Client: The target is an immunoglobulin-like domain-containing protein from Blautia sp.: MDLQRKSKHFLPNFPPEFVLNEENWGIILTAENITSTTLTLVCTQSGGEPTGELETGSWFILEKWTQEVGWEEVQYIKEKNDLQWTMETYSIPVEDTVKWEINWTNIYEKLSSGKYRIGKEIMDFRKAGNYDTAIYYAEFGKE

My starting binder is this nanobody: EVQLVESGGGLVQAGGSLRLSCVASGITYRTLTMAWYRQPPGNERDWVATIFFGRIDYADSVKGRFTVSRDNAKNTLYLQMNSLEPEDTATYYCWDHYNKIWGQGTLVTVSS

In silico complex, binder last:
């Protein structure tokens, strides 16, 4: 298989060290303790084929399911200020479970009733300039 | 939809400095991982630097000379290029990993 071919017609291929396909790192995300402004995000790593250290940071995205377009990012707060993501990186330990407390009061409006998902970008880091990233999601309902 | 526009390129003598900007516009998601790439004339596009949250990784060829920074209020990613060498001559592109979008590029020419 030609790992360099060919996702976009207007720009060169990704560097040869990237694998452009499914990210099978054994990550499962679930959400618990859901409120209009917070949740607990549970990350379980088991199996899969990671090739480096799995890491994430403070970034997340919230999306609401709509009939018209499917997943749509939740409405930003009306006075969106400079967004600050912390410099912290969080290791995802192999064959283990970690939990993160998520609060979106500085980013998004309070959640109304509906079907949602929270996305986290995860990096499979081997060395500088040599990594893959993917967004994993946890779906949840808000009553 | 997100669009990326690079600017700040130009002609500079070896040893000089330039600061490139990449402004995101349109219907925006907050971008997580962004990168700078460059394409020397007649060559493949090379990785320059990536910002991932607060971590910044640089290619060995630019380490110590180039600095990435970000101004979230302006939706702008910067590349400060110091001690420029003729080998840095290239079209510089920014990359938004979340949206899978390249900018149009800005040309940097370093004369000896």
């Amino acid at each position: 298989m030609d790992l360099q071919r060919k996702s976009k017609h207007f720009l060169p291929n990704f560097p040869p060290e990237f694998v452009l396909n499914e990210e099978n790192w054994g990550i499962i995300l679930t959400a618990e303790n859901i409120t209009s402004t917070t949740l607990t995000l549970v990350c379980t790593q088991s199996g899969g084929e990671p090739t480096g250290e799995l890491e994430t940071g403070s970034w997340f995205i919230l999306e609401k399911w709509t009939q018209e377009v499917g997943w749509e990012e939740v409405q930003y707060i009306k006075e969106k200020n400079d967004l600050q993501w912390t410099m912290e990186t969080y290791s995802i330990p192999v064959e283990d479970t970690v939990k993160w407390e998520i609060n979106w009061t500085n980013i998004y409006e309070k959640l109304s009733s509906g079907k949602y998902r929270i996305g986290k970008e995860i990096m499979d880091f081997r060395k500088a300039g040599n990594y893959d990233t993917a967004i994993y999601y946890a779906e949840f309902g808000k009553e | 939809e997100v669009q990326l526009v690079e600017s700040g390129g130009g002609l500079v003598q070896a040893g000089g400095s330039l600061r490139l900007s990449c402004v995101a516009s349109g219907i925006t998601y907050r971008t997580l991982t962004m990168a700078w790439y460059r394409q020397p004339p007649g060559n493949e596009r090379d990785w320059v630097a990536t910002i991932f949250f607060g971590r910044i990784d640089y290619a060995d060829s630019v380490k110590g000379r180039f600095t990435v920074s970000r101004d979230n209020a302006k939706n702008t990613l910067y590349l400060q290029m110091n001690s420029l060498e003729p080998e840095d001559t290239a079209t510089y592109y920014c990359w938004d990993h979340y949206n899978k979008i390249w900018g149009q590029g800005t040309l940097v020419t370093v004369s000896s």

Where do they meet?

Consultant: On target strands carrying E55, E121, M123 and Y131, and on neighbouring loops, including the stretch from T56 to W59. Numbering is sequential along each chain, not by an antibody scheme. All structures and outcomes here are computed predictions, and real binding may differ.

Client: Is R30Q, in the binder's CDR1, neutral for binding?

Consultant: No, it's predicted to be beneficial, and this variant becomes the reference, the design we build on. R30 hydrogen-bonds to target Y108, whereas Q30 only grazes target L83 and W85. The pose shifts and binder Y29 meets target I61, so the gain may come from repositioning.

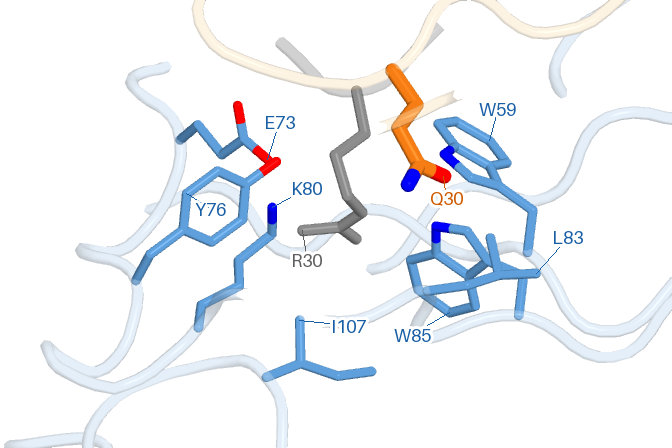
R30Q near target L83 and W85, with the old side chain gray, the new one orange and target residues blue. Dashes in these pictures mark polar contacts in a single prediction; the text follows the consensus of the predictions, so the two can differ.

Client: How would you characterise F52V, in CDR2?

Consultant: Very unfavourable: predicted binding suffers greatly. The F52 ring rests against target E55, T89, E121 and M123. With valine, probably too short to span that patch, no reliable pose emerges.

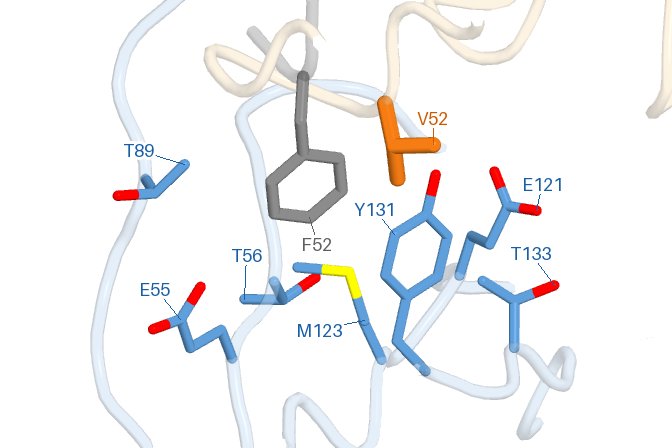
F52V beside target E55, T89, E121 and M123.

Client: Is the F52I variant tighter or looser than the reference?

Consultant: Far looser in the prediction, and it can't be placed with confidence. Isoleucine is larger than valine and still hydrophobic, which suggests that the flat shape of the ring matters too.

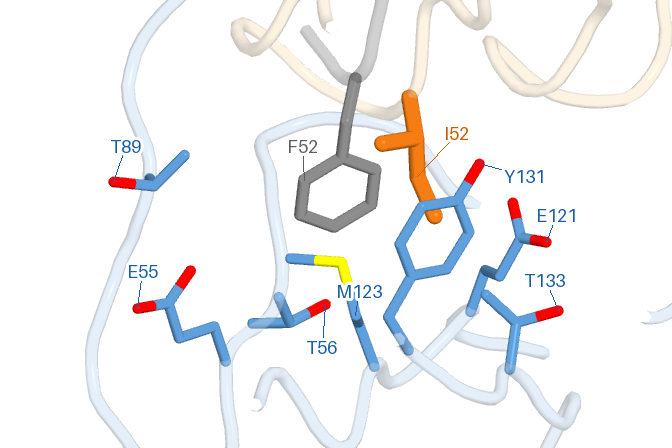
F52I beside target T89, E121 and M123.

Client: How does a variant with F52S, G54A and N99M compare?

Consultant: It's expected to bind more weakly, with no dependable pose. Serine removes the ring, alanine adds a methyl where the binder's backbone hydrogen-bonds to that of target M87, and methionine replaces a CDR3 residue that brushes target L11. Their separate effects are unknown.

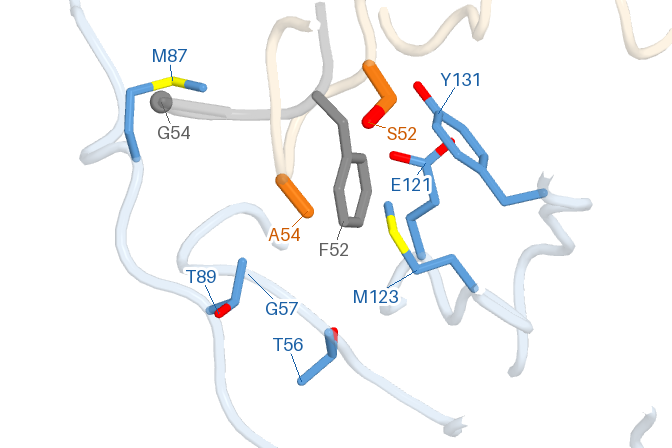
F52S and G54A near target M87, T89 and M123.

Client: Which way, if any, would T28N, T33R and D57A together move binding?

Consultant: Sharply downward, by prediction, leaving the pose uncertain. In the reference, T28 skims target Y76, T33 hydrogen-bonds to target E121, and D57 lies against target A128. Arginine could complement the glutamate's charge but may be too long here, though no substitution is isolated.

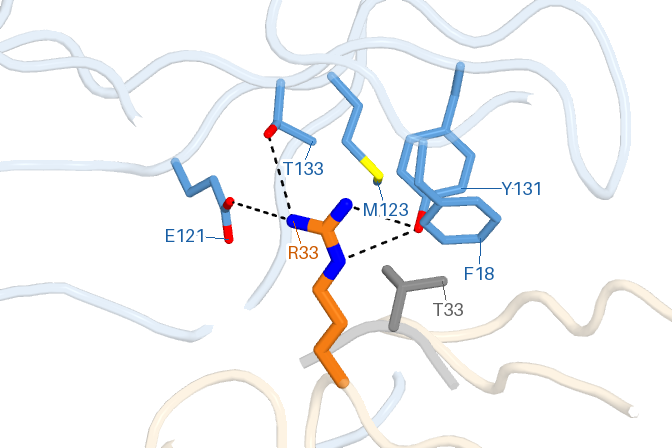
T33R near target E121, M123 and Y131.

Client: Is N99S alone a neutral change?

Consultant: No, it's predicted to be highly detrimental. N99 makes only glancing contact with target L11, yet the serine variant has no convincing pose. The contacts don't explain this.

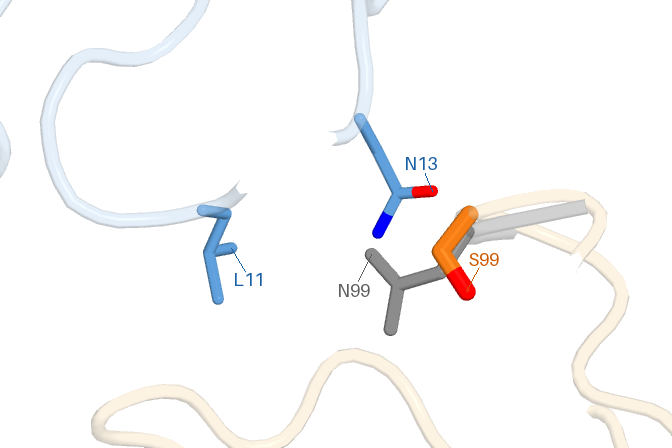
N99S near target L11 and N13, with the variant laid onto the earlier design's pose.

Client: What is the effect of F52Y?

Consultant: Unfavourable: modelled binding suffers. Tyrosine keeps target M123 but trades E55, T89 and E121 for F125 and Y131. The pose shifts, and binder F53 leaves target W59 for E55 and M123. Keeping a ring seems less costly than valine or isoleucine, but the hydroxyl may not fit the original position.

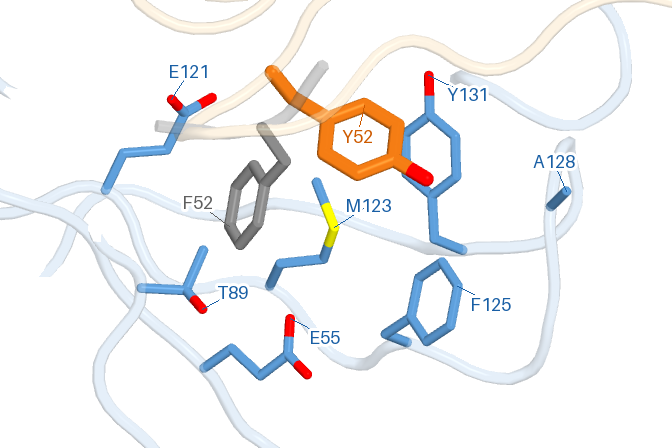
F52Y among target M123, F125 and Y131.

Client: Do T50L, F53N and H97V together give a tighter or looser binder?

Consultant: A much looser one is predicted, without a clear pose. Leucine and valine can't make the side-chain hydrogen bonds from T50 to target Y131 and from H97 to target T133. Asparagine removes a ring lying against target T56, G57, W59 and T89. Any of these losses could contribute.

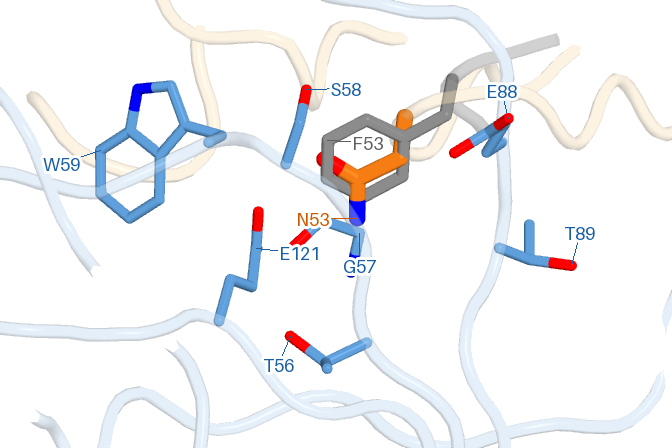
F53N beside target T56, G57, W59 and T89.

Client: Describe how the K100T variant binds.

Consultant: Far more weakly than the reference, as modelled. K100, in CDR3, has no consistent target contact, yet replacing it leaves the pose unresolved. The interface offers no explanation.

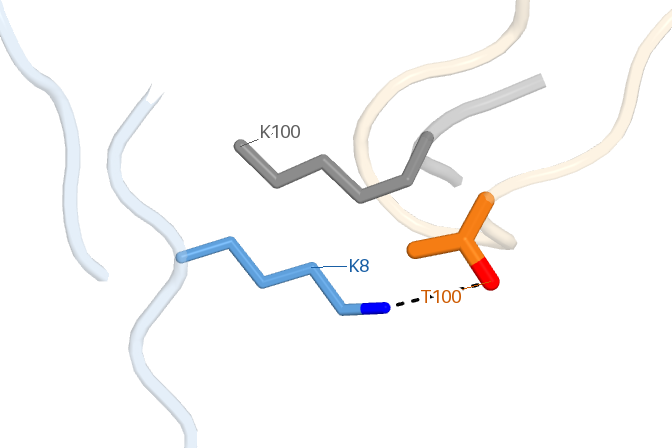
K100T with target K8.

Client: In what direction would G54D move binding?

Consultant: Steeply downward in the prediction, with no trustworthy pose. G54 bonds backbone to backbone with target M87, and such a close approach may leave little room for a side chain.

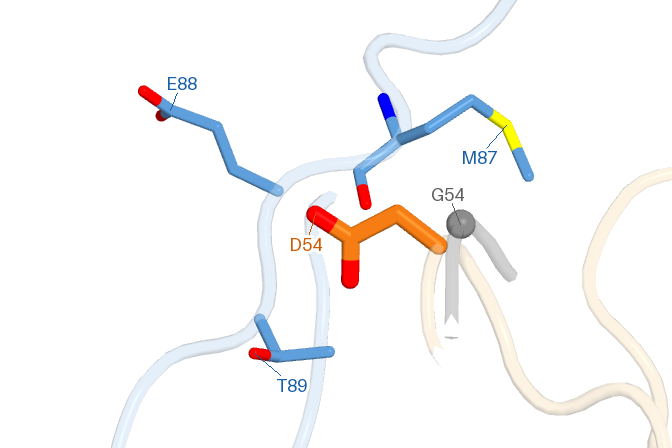
G54D beside target M87, E88 and T89.

Client: Is F52K neutral?

Consultant: No, it's expected to be severely detrimental. Lysine might in principle pair with target E55 or E121, but no settled pose appears. A flexible, charged chain apparently can't replace the ring's packing.

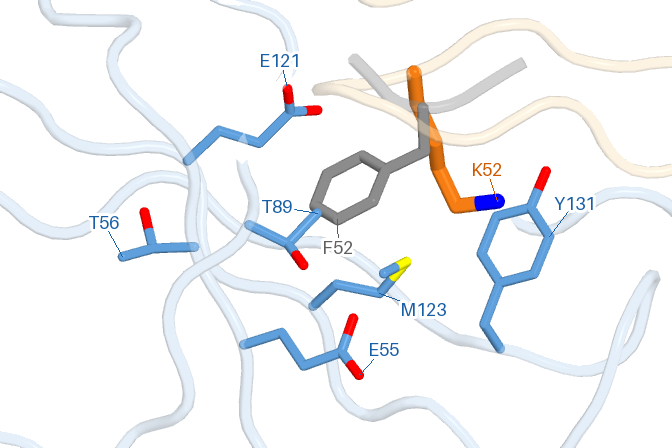
F52K near target E55, E121 and M123.

Client: Characterise F53L for me.

Consultant: Strongly unfavourable for computed binding, and the placement becomes unreliable. Leucine keeps the hydrophobicity, but probably lacks the broad face that F53 presents to the target's T56 to W59 loop.

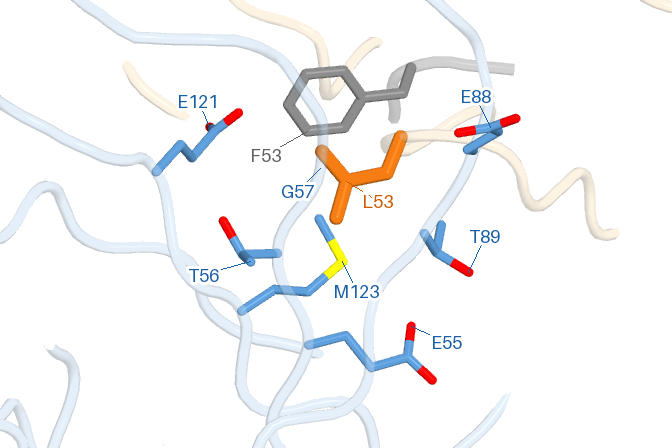
F53L near target T56, G57 and T89.

Client: Is the F53Y variant tighter or looser?

Consultant: Far tighter, by prediction, and it becomes the reference. The ring keeps its packing partners and adds target M87, while hydrogen bonds form to the backbone of target G57 and W59. The hydroxyl plausibly anchors it to that loop.

The pose also shifts. Binder H97 gains a hydrogen bond to target Y131, and Y98 packs against target W59. Binder Y29, L32 and H97 lose their packing against target I61, W59 and T133, respectively.

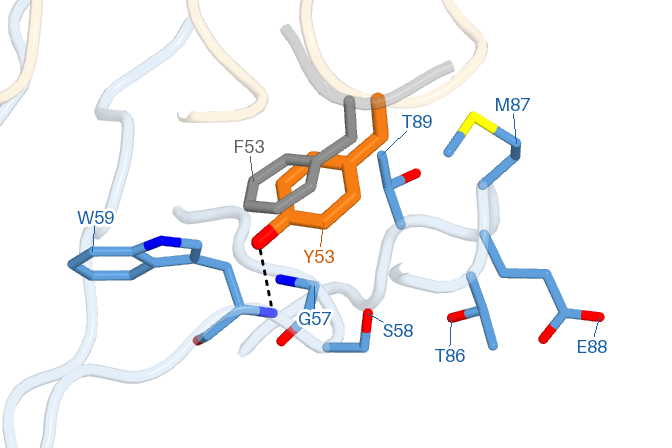
F53Y beside target G57, W59, M87 and T89.

Client: How does the R55D variant compare with this reference?

Consultant: It's predicted to bind much more weakly. Binder R55, in CDR2, forms a salt bridge with target E55 and leans on target F125. Aspartate puts a negative charge near that glutamate, likely turning attraction into repulsion.

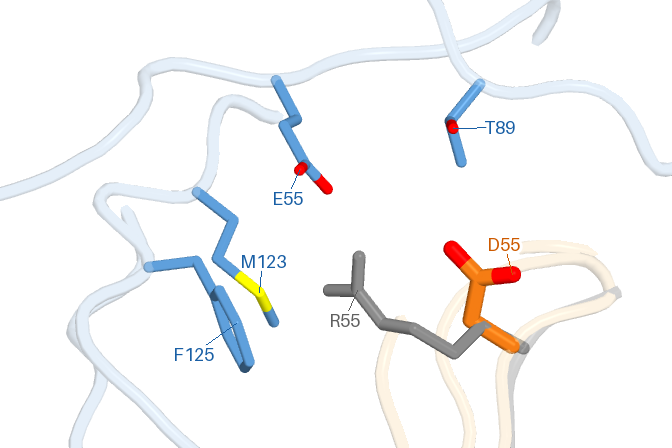
R55D near target E55 and F125.

Client: Which way would T28V, Y29I and Y98W move binding?

Consultant: Downward, as modelled. T28 and Y29 both rest on target Y76, whereas V28 meets target K80 and I29 has no lasting contact. W98 keeps the tyrosine's target partners, W59, I61 and I135. As the pose shifts, binder Q30 and T31 replace L32 against target W85, and Y53 loses its packing on target T56 and its bond to G57. No single substitution can be blamed.

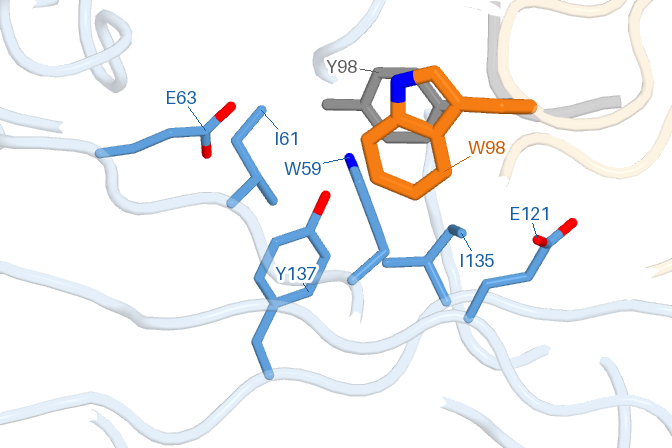
Y98W beside target W59, I61 and I135.

Client: Are Y29H, H97Q and Y98L neutral together?

Consultant: No, they're predicted to be beneficial, and all are kept. H29 makes a backbone hydrogen bond to target Y76, where Y29 packs in the reference. Q97 moves its position's hydrogen bonding and packing from target Y131 to T133. L98 keeps target W59 and I135, exchanging I61 for E121.

Binder Y53 loses its packing on target T56 and W59 and its bond to G57. The new contacts may outweigh that, but the credit belongs to the combination.

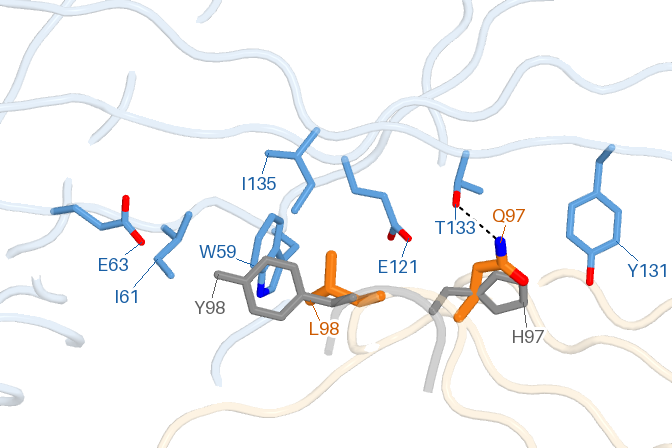
Y98L and H97Q near target W59, E121, T133 and I135.

Client: Which design comes out best overall?

Consultant: The one carrying Y29H, R30Q, F53Y, H97Q and Y98L, predicted to bind far better than the start, with a confidently modelled interface: EVQLVESGGGLVQAGGSLRLSCVASGITHQTLTMAWYRQPPGNERDWVATIFYGRIDYADSVKGRFTVSRDNAKNTLYLQMNSLEPEDTATYYCWDQLNKIWGQGTLVTVSS

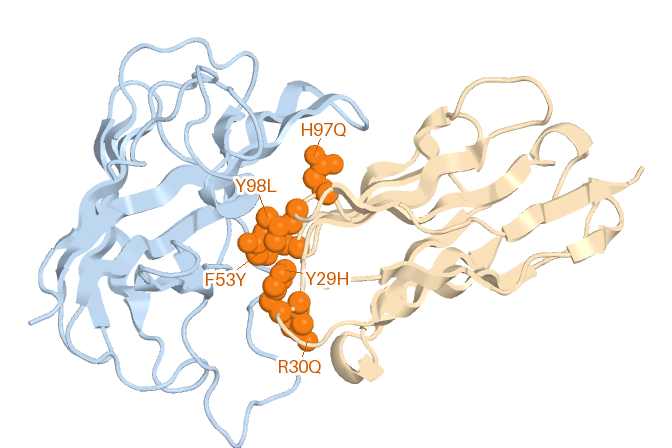
The whole final complex, with the target pale blue, the binder pale orange and side chains that differ from the start as orange spheres.

Client: So what does this target want from a binder?

Consultant: The predictions favour a closely fitted CDR2. That means phenylalanine at 52 against target M123, tyrosine at 53 bonding to the backbone of target W59, glycine at 54 beside target M87, and arginine at 55 opposite target E55.

Around that core, the favoured design has threonines at 33 and 50 bonding to target E121 and Y131, and glutamine rather than arginine at 30. H29, a polar Q97 and a hydrophobic L98 are supported only as a set.

The predictions argue against losing either ring at 52 or 53, adding a hydroxyl at 52, or placing aspartate at 54 or 55. They also favour keeping binder N99 and K100, despite how little those residues touch the target.